User: The target is a Rap1a immunity protein domain-containing protein from Alphaproteobacteria.

Target sequence: MGRRMATINLALSVFLFGFLKANAAEKSKTVSEMLSLYAAGTEQYRLVNTLIVGATGRALSWANSKLRVEGRNPLYCRPDKLIMNNEQYLLMLKNAVKKNPTLGTYPVNALGMIVLDILIDTFPCSKG

Starting minibinder: DFFFFGFTEEDLEKLEELAKNSDPEAVVQAIANLYFGPDGNIDLDDLDVTSPEQQEVLKDLKALLERLKKR

Computed backbone of the complex, before any changes:
Amino acid sequence: MGRRMATINLALSVFLFGFLKANAAEKSKTVSEMLSLYAAGTEQYRLVNTLIVGATGRALSWANSKLRVEGRNPLYCRPDKLIMNNEQYLLMLKNAVKKNPTLGTYPVNALGMIVLDILIDTFPCSKG
Amino acid sequence: DFFFFGFTEEDLEKLEELAKNSDPEAVVQAIANLYFGPDGNIDLDDLDVTSPEQQEVLKDLKALLERLKKR
């Protein structure tokens, strides 16, 4: 009797405690918030933001390369001699959000889709 | 050649240098604050993440933290 009551109380406490913690993690920052932290933030935020955006752009470039090796149409058509570093990807994102502020309202979790859309607009494939 | 978040070795070297000048938890927390909500301390072990994209980010953050702690 007492042991079962103690077990129920413990399990209920763990459930409630875990439930409250789970509700704290629901929403990423927006792309505009990320860019604001870059502009006014610590060196941590500036480096992290630059590396995250750069890594996103490079992953899309690799996806393009894989499609081309397989004989498939690429997602976008960046000139072969144009090399983009982390800072250039970040600048591309900043300029695109300035031109179209709606892009800045999306969550950072959607950064891959946002950067892809920008790359398609910036480097359209001919006759696209 | 590719590591957490698709970082290159050069990217990781920059993160390792930043972690030496501050601490590994602060670096990982800055990334977590971008993906998982408001500023403050986020306990990576207690996050309830539902999307596959967030689950992958969480896995990568935990692995990055371990990498930065080892040096």

Advisor: All structures and binding effects here are model predictions, not experimental findings.

User: What do Asp11→Glu, Pro38→Thr and Thr50→Glu do to the binder?

Advisor: The mutant ranks worse, so the starting design remains the current lead. Its Asp11 packs against target Leu51, forms a salt bridge with Arg58 and hydrogen-bonds to Asn86. Glutamate keeps the charge but is longer, which may spoil that geometry. Binder Pro38 only grazes the target, and Thr50 makes no steady contact. The mutant has no reliable pose, so its own contacts are unknown.

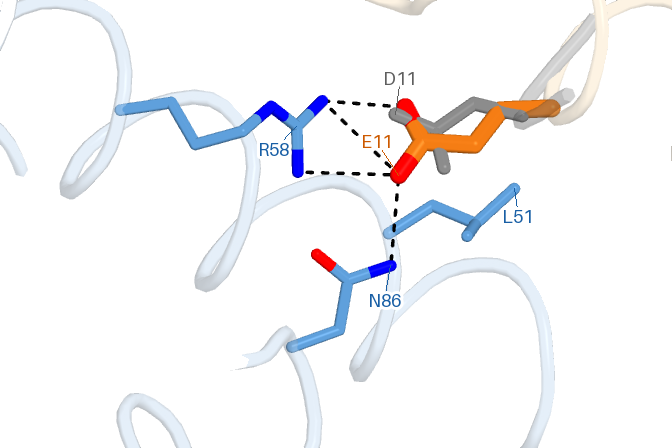
Asp11→Glu beside target Leu51, Arg58 and Asn86, with the old side chain gray, the new one orange and target residues blue. Each close-up shows one of several predicted models, with close polar atoms joined by dashes; the description keeps to bonds found in a majority of the models.

User: How about Leu15→Ala, Tyr35→Leu and Asp46→Asn?

Advisor: Predicted affinity decreases sharply, and the model cannot place the binder with confidence. In the current lead, Leu15 rests on target Leu47 and Leu51, while Tyr35 lies against target Ile52, Val108 and Asn109. Shrinking both probably leaves hydrophobic surface uncovered. Binder Asp46 is peripheral.

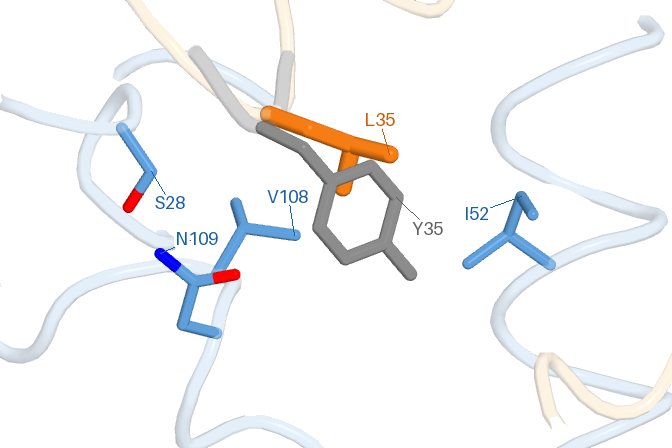
Tyr35→Leu laid onto the current lead's pose, near target Ile52, Val108 and Asn109.

User: And Ser22→Pro, Ala30→Leu and Ile31→Val?

Advisor: This mutant ranks far worse and finds no dependable pose. Binder Ala30 sits against target Tyr45, where leucine may be too large, and trimming Ile31 could loosen its packing on target Val48. Proline at binder position 22, which brushes target Gln44, might also disturb the first helix.

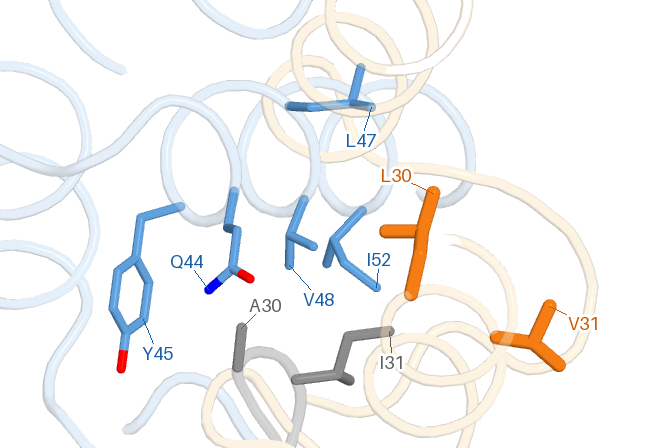
Ile31→Val and Ala30→Leu overlaid on the current lead's pose, with target Gln44, Tyr45 and Val48.

User: What happens with Asp11→Glu, Leu34→His and Asp46→Glu?

Advisor: Computed binding goes down steeply, leaving the pose uncertain. Binder Leu34 packs on target Met34 and makes a backbone-to-backbone hydrogen bond with Lys29. Histidine could keep that bond in principle, but its polar ring seems a poorer partner for methionine. The longer acid at position 11 may add to the loss.

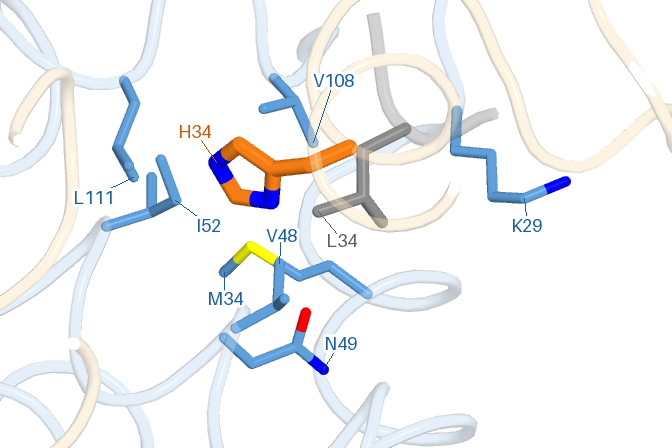
Leu34→His placed on the current lead's pose, near target Lys29, Met34 and Val48.

User: What about Ala26→Arg, Leu47→Tyr and Asp48→Leu?

Advisor: They are predicted to diminish binding greatly, with no trustworthy pose. The binder's Leu47 lies in a loop against target Ala25, and tyrosine may fit there less well. Binder Ala26 and Asp48 only skim target Gln44 and Ala25, respectively. Such modest contacts do not readily explain so large a drop.

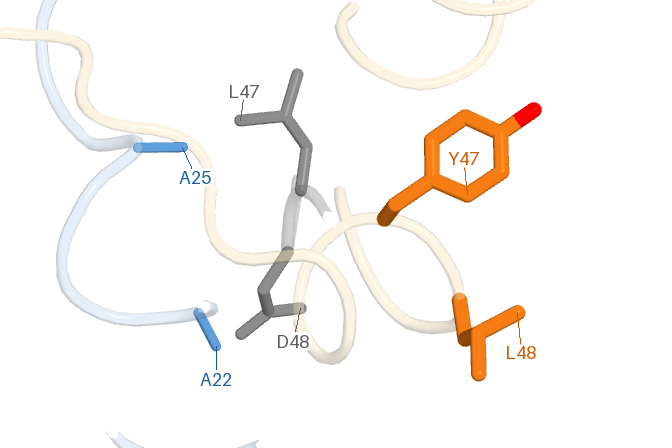
Asp48→Leu and Leu47→Tyr laid onto the current lead's pose, beside target Ala22 and Ala25.

User: How does the binder fare with Gly6→Ser, Asp11→Ser and Ala26→Phe?

Advisor: It ranks far worse, and its placement is unresolved. Serine at position 11 has no charge to pair with target Arg58. Binder Gly6, at the edge of target Ala55 and Arg58, may also let its loop bend in a way other residues resist. The phenylalanine's share cannot be separated out.

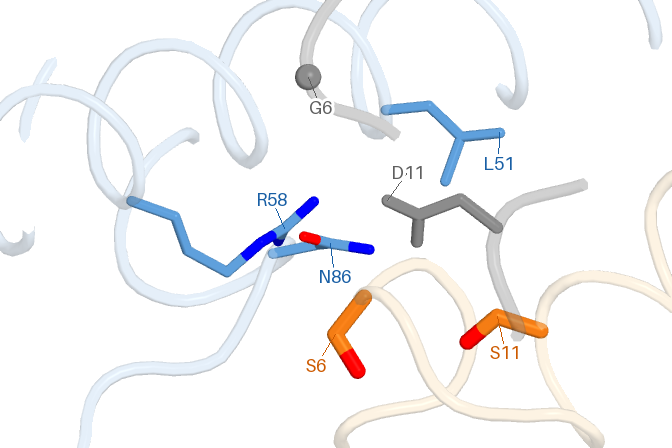
Asp11→Ser and Gly6→Ser overlaid on the current lead's pose, with target Leu51, Arg58 and Asn86.

User: What comes of Phe2→Pro, Lys14→Gln and Phe36→Glu?

Advisor: Predicted affinity decreases heavily, and no convincing pose emerges. The current lead's Phe2 packs on target Trp62, and its Lys14 on target Leu47. Binder Phe36 only lightly touches the target from Ala24 to Ser28, but it might support the binder's own fold, a job that would suit a charged glutamate poorly.

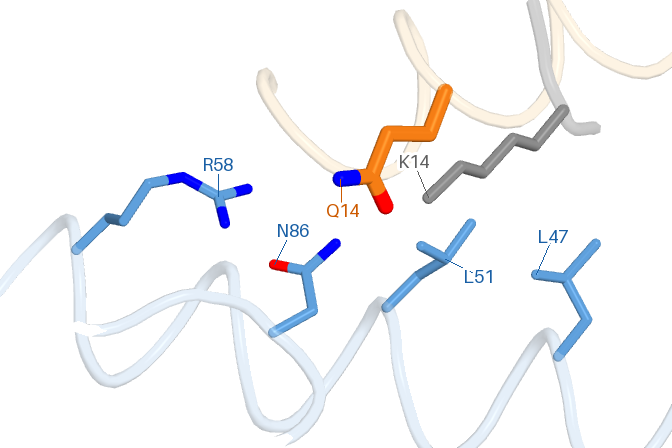
Lys14→Gln placed on the current lead's pose, near target Leu47 and Leu51.

User: And Ala30→Glu, Phe36→Val and Asp46→Glu?

Advisor: Computed binding goes down a long way, without a settled pose. Glutamate puts a larger, charged group where binder Ala30 meets target Tyr45, so crowding is again plausible. Valine removes the ring at binder position 36, while the Asp46 mutation alters a marginal contact.

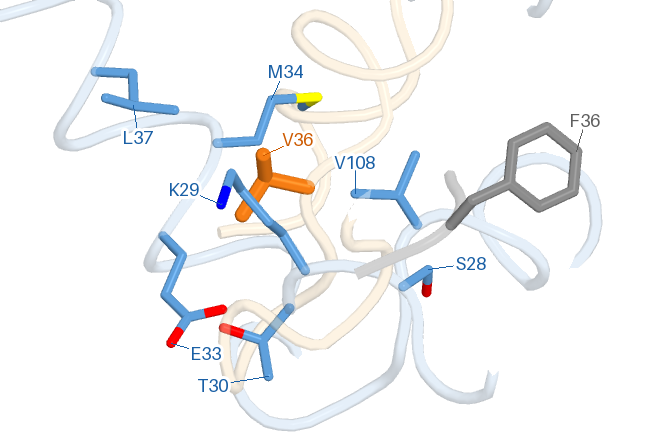
Phe36→Val laid onto the current lead's pose, near target Ser28, Lys29 and Met34.

User: What is the effect of Phe7→Tyr, Ala26→Ser and Asp48→Gly?

Advisor: The mutant ranks far worse and cannot be positioned reliably. Binder Phe7 covers a nonpolar patch formed by target Leu51, Ile52 and Ala55, where an added hydroxyl might lack a partner. Glycine could also loosen the binder's loop at position 48. Neither explanation is tested alone.

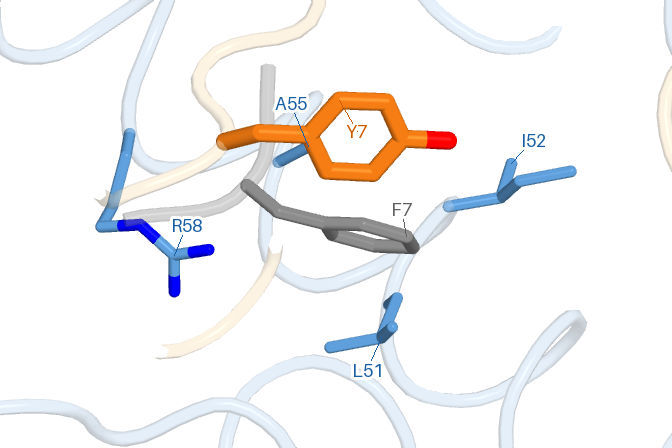
Phe7→Tyr beside target Leu51, Ile52 and Ala55.

User: How about Phe2→Ser, Lys14→Tyr and Gln54→Phe?

Advisor: These are predicted to diminish binding severely, and the pose is in doubt. Serine gives up the ring that meets target Trp62, and tyrosine brings a rigid ring to where binder Lys14 lies along target Leu47. Binder Gln54 scarcely reaches target Glu26 and Asn109. The contacts single out no cause.

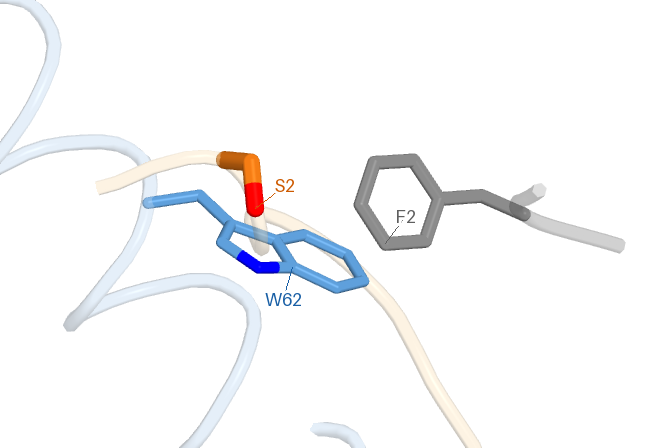
Phe2→Ser overlaid on the current lead's pose, next to target Trp62.

User: What do Gly6→Glu, Asp11→Leu and Asn33→Gly give?

Advisor: A large decrease in predicted affinity, with no credible pose. Leucine might still pack on target Leu51, but its side chain cannot bond to Arg58 or Asn86. Glycine removes the binder's Asn33 amide, which hydrogen-bonds to target Tyr45, and tends to weaken helices. The binder's loop also loses flexible Gly6.

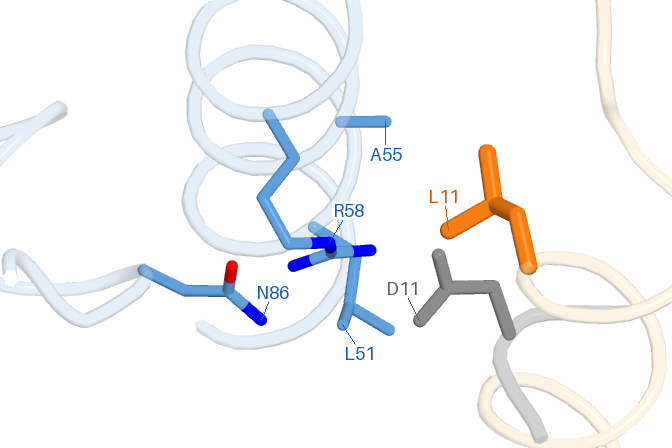
Asp11→Leu among target Leu51, Arg58 and Asn86.

User: And Phe2→Tyr, Phe5→Tyr and Asp48→Ser?

Advisor: The mutant ranks far worse, and the model settles on no firm pose. Binder Phe2 and Phe5 pack on target Trp62 and Ile52, respectively, but tyrosine preserves both rings, and binder Asp48 hardly meets the target. The contacts leave the size of this loss unexplained.

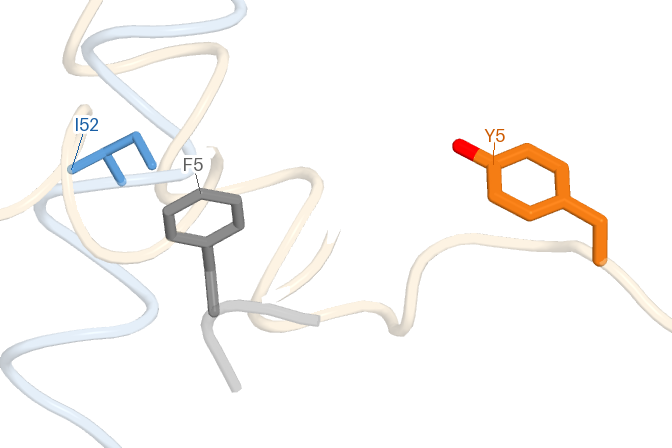
Phe5→Tyr placed on the current lead's pose, beside target Ile52.

User: What happens with Asn21→Lys, Ala26→Lys and Pro38→Thr?

Advisor: Predicted affinity increases greatly, and this mutant becomes the current lead. Binder Asn21 had no steady contact, whereas Lys21 forms a salt bridge with target Glu43. Binder Lys26 packs on target Gln44, which alanine only brushed. Thr38 makes a backbone hydrogen bond to target Lys29, which proline only grazed.

Elsewhere, binder Ser22 gains a hydrogen bond to target Gln44, Ile31 reaches target Ile52, and Gln54 bonds to the backbone of target Glu26. Binder Phe2 and Phe5 lose their packing on Trp62 and Ile52, so those contacts appear dispensable. The new polar links plausibly drive the gain, but no mutation earns sole credit, and Pro38→Thr also appeared in a mutant that ranked worse.

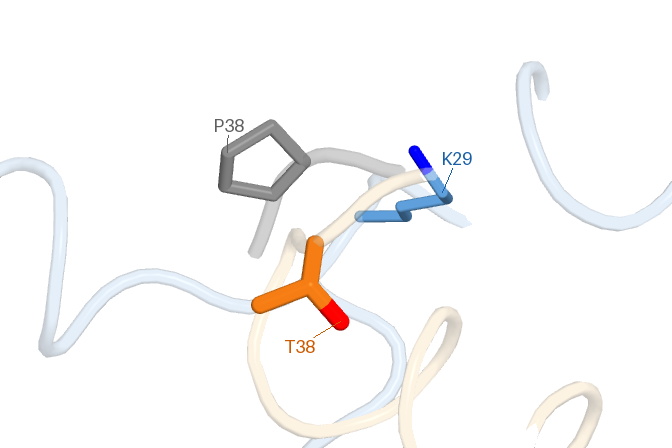
Pro38→Thr next to target Lys29.

User: On that background, what about Lys14→Gln, Asp23→Gly and Val57→Ile?

Advisor: Computed binding goes up, and all three carry forward into the current lead. Binder Gln14 packs on target Leu47 as lysine did. Positions 23 and 57 make no steady target contact before or after, and binder Gln54 loses its bond to target Glu26. The contacts do not explain the gain, which might arise within the binder itself. Since Lys14→Gln is tolerated here, its earlier showing may reflect the accompanying mutations or the different background.

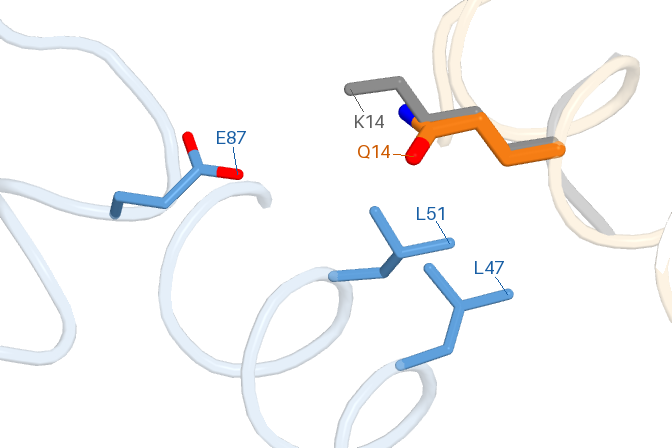
Lys14→Gln beside target Leu47 and Leu51.

User: How do Phe7→Gln, Leu34→Glu and Tyr35→Leu fare?

Advisor: They are predicted to diminish binding drastically, and the pose becomes unreliable. In the current lead, Phe7 covers target Leu51, Ile52 and Ala55, Leu34 packs on target Met34 and Tyr45, and Tyr35 meets target Val108 and Asn109. Making the first two polar and the third smaller probably strips away much of the hydrophobic contact.

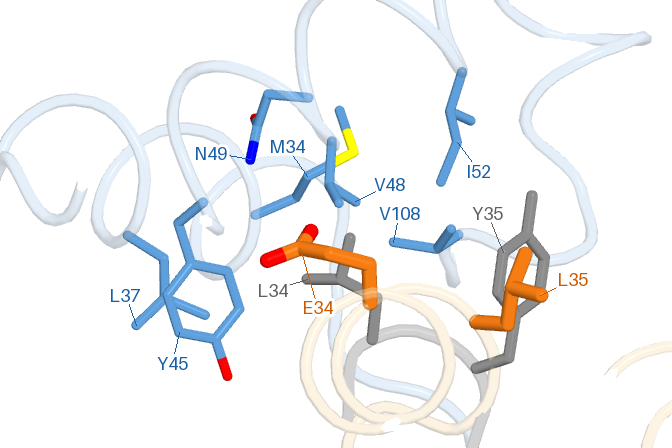
Leu34→Glu and Tyr35→Leu laid onto the current lead's pose, near target Met34, Tyr45 and Val108.

User: And Phe5→Tyr, Phe7→Trp and Lys21→Arg?

Advisor: Predicted affinity is essentially unchanged, so the current lead stays. The pose shifts, and binder Tyr5 packs on target Ala59 and Trp62, where phenylalanine only skimmed Ala55. Binder Trp7 keeps target Leu51 and Ala55 but loses Ile52, while Arg21 preserves the salt bridge to target Glu43. Gains and losses may cancel. Position 7 can evidently take a larger ring, so bulk alone is unlikely to explain the earlier Phe7→Tyr mutant.

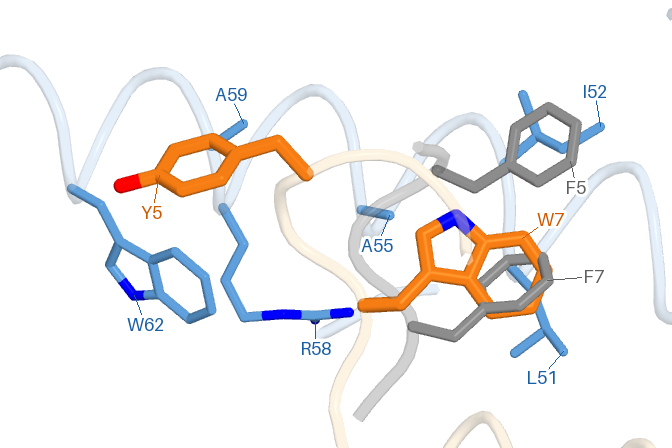
Phe7→Trp and Phe5→Tyr with target Leu51, Ile52, Ala55, Ala59 and Trp62.

User: What about Asp11→Tyr, Gln14→Gly and Ala30→Ile?

Advisor: This mutant ranks far worse, with no clear pose, and is not kept. Tyrosine lacks the charge that pairs binder Asp11 with target Arg58. Glycine removes the side chain resting on target Leu47 and may destabilize the binder's first helix. Isoleucine could crowd target Gln44 and Tyr45, where binder Ala30 fits closely.

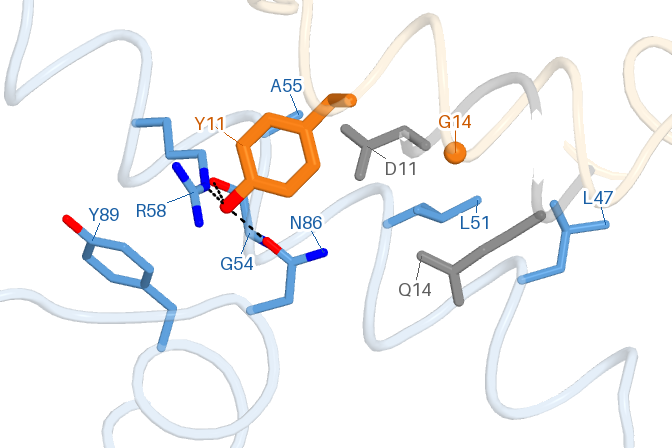
Asp11→Tyr and Gln14→Gly near target Leu47, Leu51, Arg58 and Asn86.

User: Which design is best overall?

Advisor: The one carrying Lys14→Gln, Asn21→Lys, Asp23→Gly, Ala26→Lys, Pro38→Thr and Val57→Ile. It ranks far better than the start, and its interface is confidently predicted.

Final sequence: DFFFFGFTEEDLEQLEELAKKSGPEKVVQAIANLYFGTDGNIDLDDLDVTSPEQQEILKDLKALLERLKKR

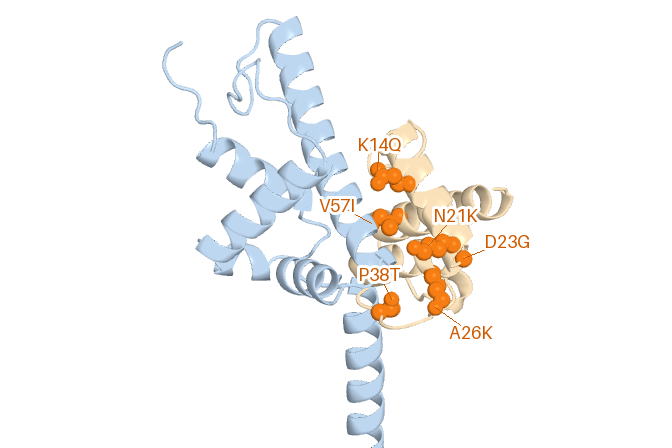
The whole final complex, with the target pale blue, the binder pale orange and side chains that differ from the start as orange spheres.

User: What does this target want from a binder?

Advisor: The predictions favor a hydrophobic center bordered by matched polar groups, though the mutations all came in sets, so each position's role is inferred. The center uses an aromatic ring at binder position 7 over target Leu51 and Ala55, Leu15 and Leu18 along target Leu47, and Ile31 against target Val48 and Ile52. Binder Leu34 covers target Met34 and Tyr45, and Tyr35 meets target Val108 and Asn109.

Around that, the predictions favor binder Asp11 for target Arg58 and Asn86, lysine or arginine at position 21 for target Glu43, and Asn33 for target Tyr45. Binder Ser22 and Lys26 engage target Gln44. Target Lys29 is held by backbone hydrogen bonds involving binder Leu34 and Thr38, plus a salt bridge from Asp39.

They argue against shrinking the central side chains or making them polar, enlarging binder Ala30, and replacing Asp11, even with glutamate. Every mutant altering binder Gly6, Phe36, Asp46 or Asp48 also ranks far worse, so a light contact in the starting design is no guarantee that a position is free to change.